Side-chain swaps in a minibinder against deoxyribose-phosphate aldolase

Target, deoxyribose-phosphate aldolase from Clostridioides difficile: MKHILKTVDHTILKATTTWEDIKILCDEAVDMSVASVCIPPSYVKRASEYLKGKIKICTVIGFPLGYQTTATKVFEAKDAIENGADEVDMVVNISDIKNKDYDNIGKEIKEIKKAIGDKVLKVIIETCYLDEDEKIKMCEIVTMSGSDFIKTSTGMGTGGATLEDIKLMKEHVGKNVKIKAAGGVKSISDAEKFIEAGAERLGTSSICKILKNEDTTDY

Starting binder, 70 residues: MPRFEEETEEDLREFLRLLERMERNGGATQEERNELYDAFYKLRGYKNEELEDVVFDAFMELLRALDRAR

Predicted structure:
């Protein structure tokens, strides 16, 4: 199960999240040696001080709807890195996809990547709102804009990761673009299928809990 | 007049040639796309912001040209 845990971005993004929730999440992430914690931007600085580098910190920008201005998303990204984030998950402007405004999409991704330097950028395309041609186009734009990851879903939309979408992404991204599956990753079986299909990160709140319960004598 | 060092200019010309081929063909096979991506990553390895802008602008122009041809 360590191969699954190494891919986990252990996530809490509810609006009602308390600091105690964040501490528990961080402690679980350290205990199970996951890839990162993924937390609201307002907790990044406190979590960084609490974790002291034991686990990487991921946060979100332009989240969850993606329709903030590029200048606002750039500011969010810089602020997150300054507060101690190692990784940033941005939401693309979905309206730009529908309008076929490829320049604005690509420029936004490039600006955000430039703003965070050598830190990891993941671009959420929100696949539940896209058709196949739009998904393929986004794979190309994410690649050519220099992103480190393409990510399926916010977890707040009408659908989450699907096996078909992971396979499509694997086929259509450049070799240096990794894939994060998020939204509805709720079983070990799902996690294994997504990893086998090419996902290198899993955005989930469930997997650590499931694996802790498997260590007990009673289910 | 070259904008970049000679080796960089050669790699840029190869990338542009691959874009031109995609425009002529109205698209690319997966193998051709992977070839373009390899050329792109080679250029990115120079860590030159002006070069990255030139590469990005050329690719976005290709995308617009392909969309207009539909």
């Amino acid at each position: 199960m360590k191969h699954i845990l190494k891919t986990v971005d252990h996530t809490i993004l509810k609006a009602t999240t308390t600091w105690e929730d964040i501490k528990i999440l961080c402690d679980e992430a350290v205990d199970m040696s996951v890839a990162s914690v993924c937390i609201p931007p307002s907790y990044v600085k406190r979590a960084s001080e609490y974790l002291k580098g034991k686990i990487k910190i991921c946060t979100v920008i332009g989240f969850p709807l993606g329709y903030q201005t590029t200048a606002t998303k750039v500011f969010e990204a810089k602020d997150a890195i300054e507060n101690g984030a190692d990784e940033v998950d941005m939401v693309v402007n979905i309206s730009d996809i529908k309008n076929k405004d490829y320049d604005n999409i690509g420029k936004e991704i490039k600006e955000i990547k430039k703003a965070i330097g050598d830190k990891v950028l993941k671009v959420i395309i929100e696949t539940c709102y896209l058709d196949e041609d739009e998904k393929i186009k986004m794979c190309e734009i994410v690649t050519m804009s220099g992103s480190d990851f393409i990510k399926t879903s916010t977890g707040m939309g009408t659908g989450g990761a699907t096996l078909e979408d992971i396979k499509l992404m694997k086929e259509h991204v450049g070799k240096n673009v990794k894939i994060k599956a998020a939204g509805g990753v709720k079983s070990i079986s799902d996690a294994e299928k997504f990893i086998e299909a090419g996902a290198e990160r899993l955005g989930t709140s469930s997997i650590c809990k499931i694996l802790k319960n498997e260590d007990t004598t009673d289910y | 007049m070259p904008r970049f060092e000679e080796e960089t200019e050669e790699d840029l010309r190869e990338f542009l040639r691959l874009l031109e081929r995609m425009e002529r063909n109205g698209g690319a096979t997966q193998e051709e796309r992977n070839e373009l991506y390899d050329a792109f990553y080679k250029l990115r390895g120079y860590k030159n912001e002006e070069l990255e802008d030139v590469v990005f602008d050329a690719f976005m122009e290709l995308l617009r040209a392909l969309d207009r041809a539909r």

The site is mostly helical, with a nonpolar patch around target M144 and a charged rim. Binder helix 2 runs across target T143 and M144 and alongside the loop from V173 to N176. Binder helix 3 follows the target helix spanning Y102 to K114. All structures and changes in binding described here are predicted, not measured. Each mutant is built on and compared with the reference, the best design so far.

1. Note on D11E+Q30R: predicted binding stays put. Binder position 11, in helix 1, makes no lasting target contact with either side chain. In helix 2, R30 trades the glutamine's hydrogen bond to the backbone of target E171 for a salt bridge with that residue. Salt bridges to target E140 and K175 disappear, possibly cancelling the gain.

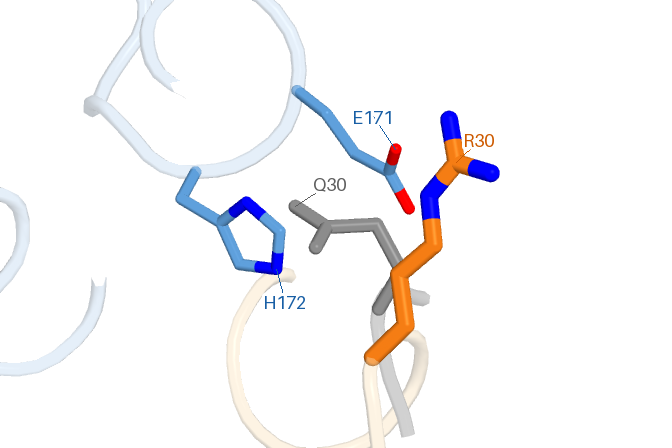
Q30R beside target E171 and H172, with the old side chain gray, the new one orange and target residues blue. In every panel, a dashed line is a polar contact in that particular model; the text goes by what most predictions agree on, which may be fewer bonds.

2. Relative to the reference, F40Q makes the modelled interaction neither stronger nor weaker. Binder F40, in helix 2, rests against target T143 and M144. Glutamine lets go of T143 but stays against M144 and hydrogen-bonds to its backbone, which may make up for the missing ring.

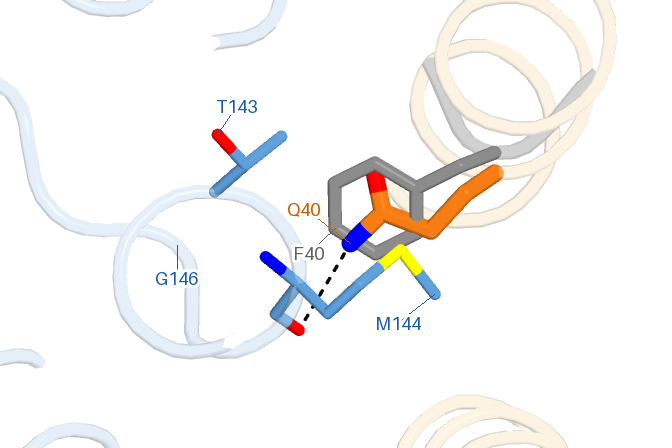
F40Q with target T143, M144 and G146.

3. With F59N+R64K, the binder may well bind less avidly, according to the prediction. In helix 3, N59 keeps the phenylalanine's contact with target M144 but not with E140. Binder K64 preserves the salt bridge to target D103 and adds contact with Y102. Losing the large nonpolar ring seems the likelier cause, though neither swap is tested alone.

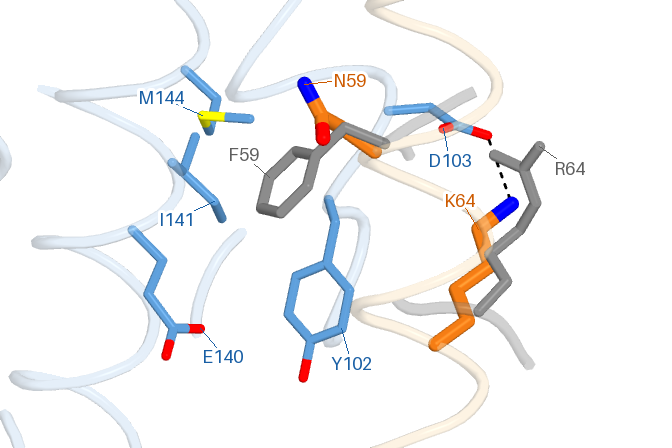
F59N+R64K with target Y102, D103, E140, I141 and M144.

4. With F56Y applied, binding is predicted to be slightly reduced. This helix 3 ring still lies against target G106, K107 and K110, and now hydrogen-bonds to the backbone of D103, G106 and K107. Those bonds may not repay the cost of stripping water from the hydroxyl. Binder D38 also loses its salt bridge to target K175.

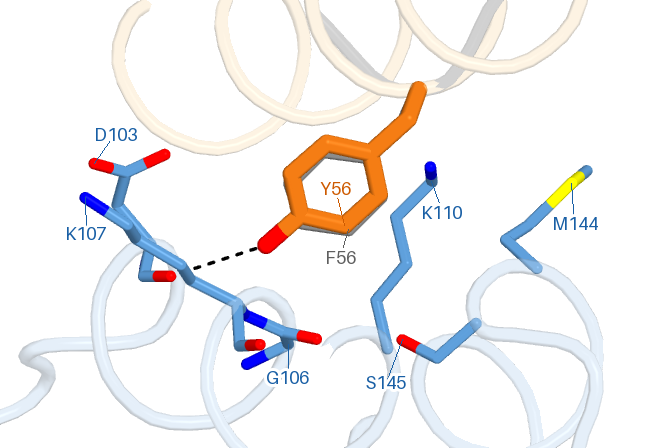
F56Y with target D103, G106, K107 and K110.

5. Where D67E is made, computed affinity climbs. The longer helix 3 side chain shifts from target Y102 to K100, plausibly a better neighbour for an acid, although no salt bridge appears between them. Elsewhere, binder D53 gains a salt bridge to target K114 while binder R33 loses its own to target E140, so the cause may not be local. This mutant becomes the reference.

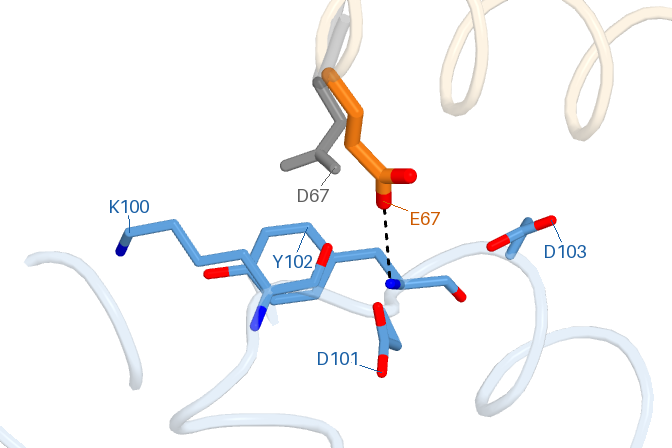
D67E near target K100 and Y102, with the old binder laid onto the new pose.

6. Note on Y41L: modelled binding holds steady. Binder Y41, in helix 2, lies along target G174, K175 and N176 and hydrogen-bonds to the N176 backbone. Leucine touches only N176. The ring appears dispensable, though the returning salt bridge from binder R33 to target E140 may hide a cost. The swap is not kept.

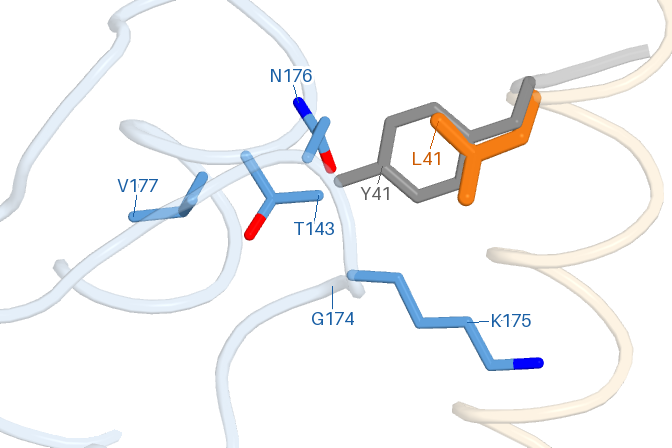
Y41L with target G174, K175 and N176.

7. Relative to the reference, Q30N+Y41D makes the predicted interaction slightly stronger. Binder position 30 moves its hydrogen bond and packing from target H172 to E171. Binder D41 gives up the tyrosine's packing but hydrogen-bonds to target N176. Binder R33 and Y37 also regain their bonds to target E140 and H172, respectively. Short polar side chains seem to suit this edge, though neither swap can be credited alone. Both enter the reference.

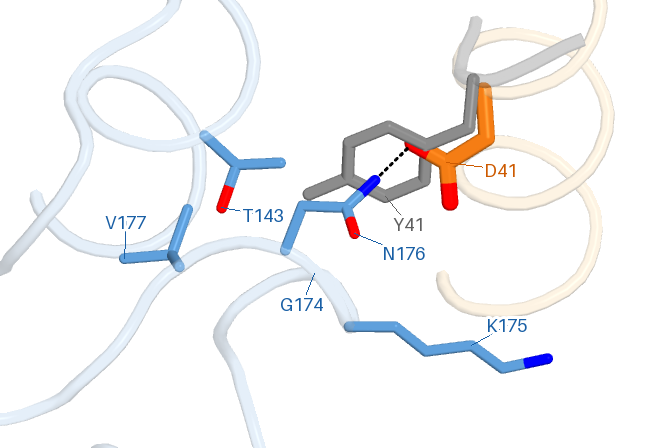
Y41D with target G174, K175 and N176.

8. With N34Q, the binder is expected to bind a little less avidly. Binder N34, in helix 2, has no stable target partner, whereas glutamine hydrogen-bonds to the backbone of target E171 and V173. Binder N30 stops packing against target E171 and binder L36 leaves target M144, so the added reach may unsettle the helix's fit.

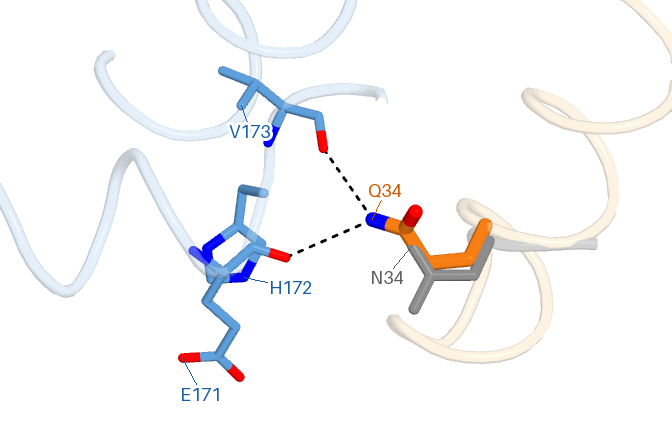
N34Q with target E171, H172 and V173.

9. With F40M+F59R applied, predicted binding is greatly reduced. In the reference, binder F40 covers target T143 and M144, and binder F59 covers target E140, I141 and M144. The mutant cannot be placed reliably on the target, so its contacts are unknown. A charge on the nonpolar patch is a plausible cause, but the methionine may contribute.

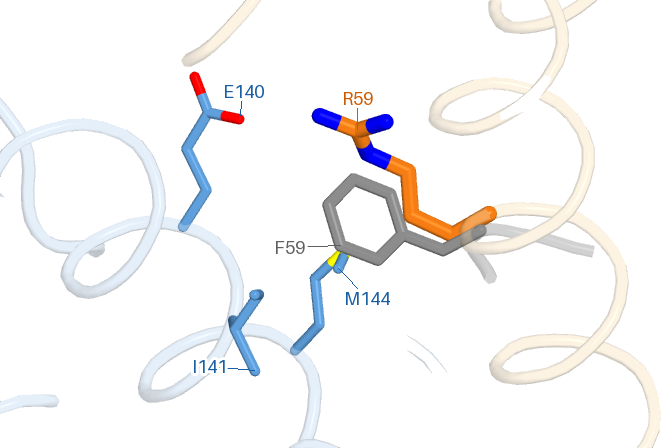
F59R with target E140, I141 and M144.

10. Where M22W+M60F is made, modelled affinity rises. In helix 1, M22 has no persistent target contact, while tryptophan reaches target E140. In helix 3, F60 keeps the methionine's contacts with target D103 and G106 and adds Y102 and I141. The rings probably bury more surface, though their shares cannot be separated. Both are carried forward.

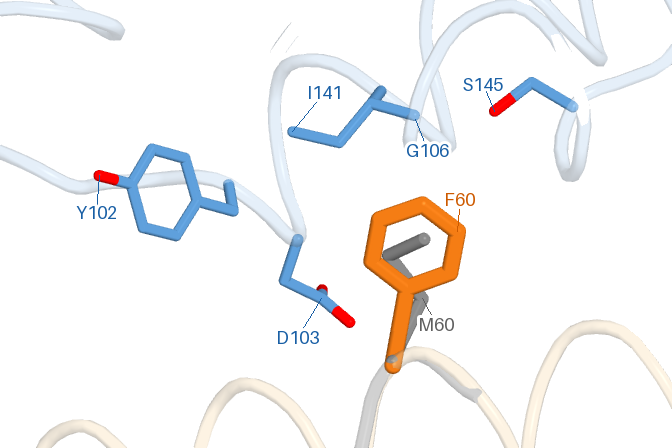
M60F with target Y102, D103, G106 and I141.

11. Note on N30P+Y37Q: predicted binding goes down sharply. Binder Y37, in helix 2, nestles against target T143, M144, V173 and G174 and hydrogen-bonds to the H172 backbone. Glutamine only grazes this area. Binder P30 loses the asparagine's hold on target E171, and proline may also disturb the helix. Either swap could account for the drop.

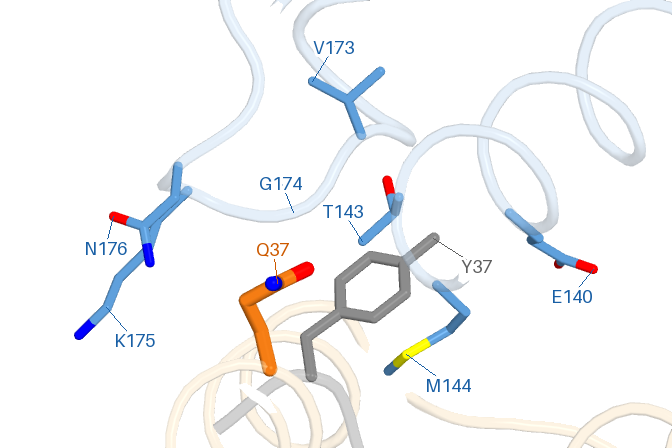
Y37Q with target T143, M144, V173 and G174.

12. Relative to the reference, Y37K makes the computed interaction far weaker. Lysine lies along target H172, V173 and G174 and hydrogen-bonds to the E171 backbone, but abandons T143 and M144. Binder W22 and N30 also lose their respective contacts with target E140 and E171. This lone swap suggests that the tyrosine anchors helix 2 by spanning the nonpolar patch and the adjoining loop.

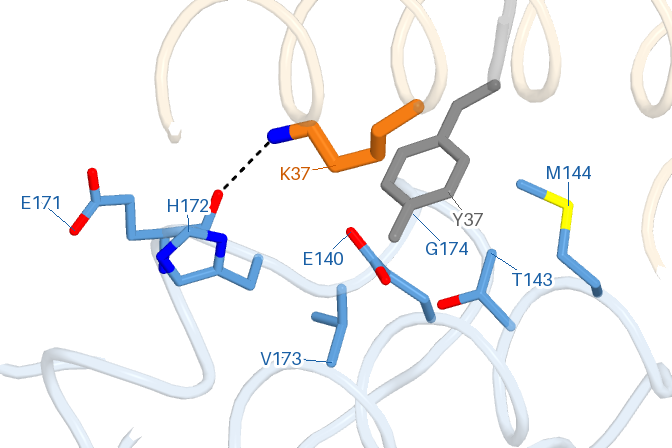
Y37K with target T143, M144 and E171 to G174.

13. With L19G, the binder is expected to bind much as before. Neither residue at this helix 1 position engages the target steadily, which probably explains the result. Unchanged predicted binding does not show that glycine is harmless to the fold. The reference keeps leucine.

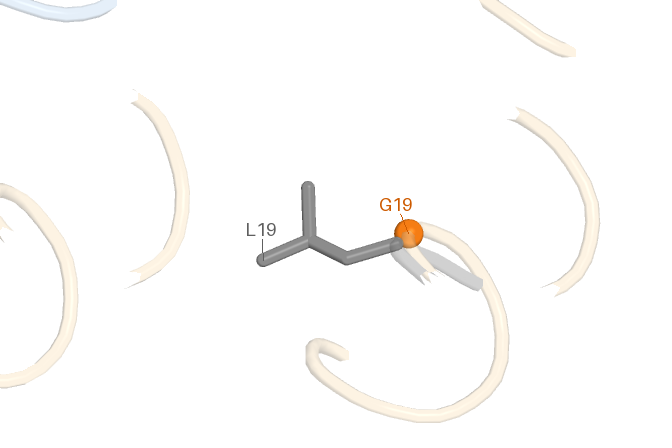
L19G, with no target residue close enough to be drawn.

14. With F40W+R70M applied, modelled binding is severely reduced. Binder W40 keeps the contact with target M144 but loses T143, and binder Y37 comes off target M144. At the binder's tail, M70 removes a positive charge near target K100 and finds no lasting partner. Relieving that repulsion should do little harm, so crowding by tryptophan is the likelier explanation, though it is not isolated.

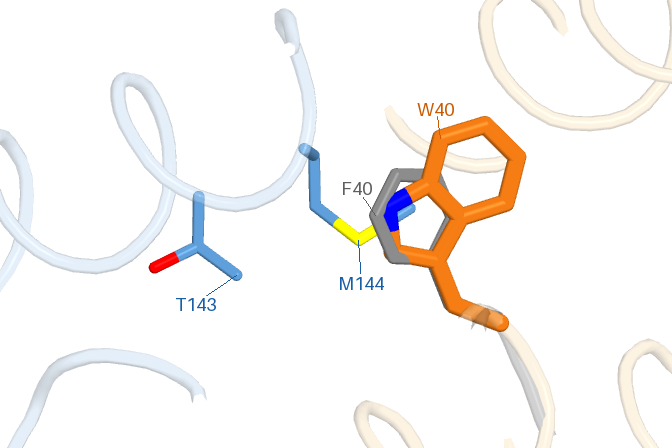
F40W with target T143 and M144.

The best design is mutant 10, which carries M22W+Q30N+Y41D+M60F+D67E and is predicted to bind far better than the start, with a confidently modelled interface.

Final binder: MPRFEEETEEDLREFLRLLERWERNGGATNEERNELYDAFDKLRGYKNEELEDVVFDAFFELLRALERAR

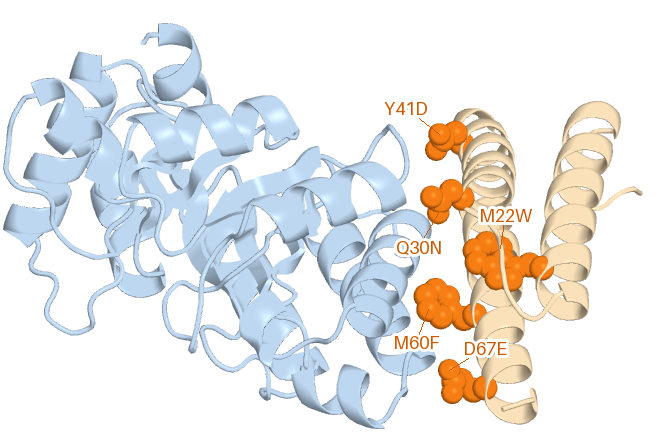
The whole final complex, with the target pale blue, the binder pale orange and side chains that differ from the start as orange spheres.

The predictions favor aromatic side chains over the target's M144 patch and the neighbouring helix. Tyrosine at binder position 37 has the clearest support, alongside phenylalanine at 56 and, on evidence from paired swaps, phenylalanine at 59 and 60 and tryptophan at 22. Binder position 40 accepts phenylalanine or glutamine. At the rim, the predictions favor glutamate at binder position 67 and, slightly and as a pair, short polar residues at 30 and 41. Binder R33, E49, D53 and R64 complement the charges of target E140, K114, K110 and D103, respectively.

The predictions argue against replacing binder Y37 with a flexible polar residue and, less certainly, against a polar or charged residue at 59 or extra bulk at 40. Added hydrogen bonds to the target backbone are not enough to justify a swap, since both F56Y and N34Q gain them and slightly weaken predicted binding.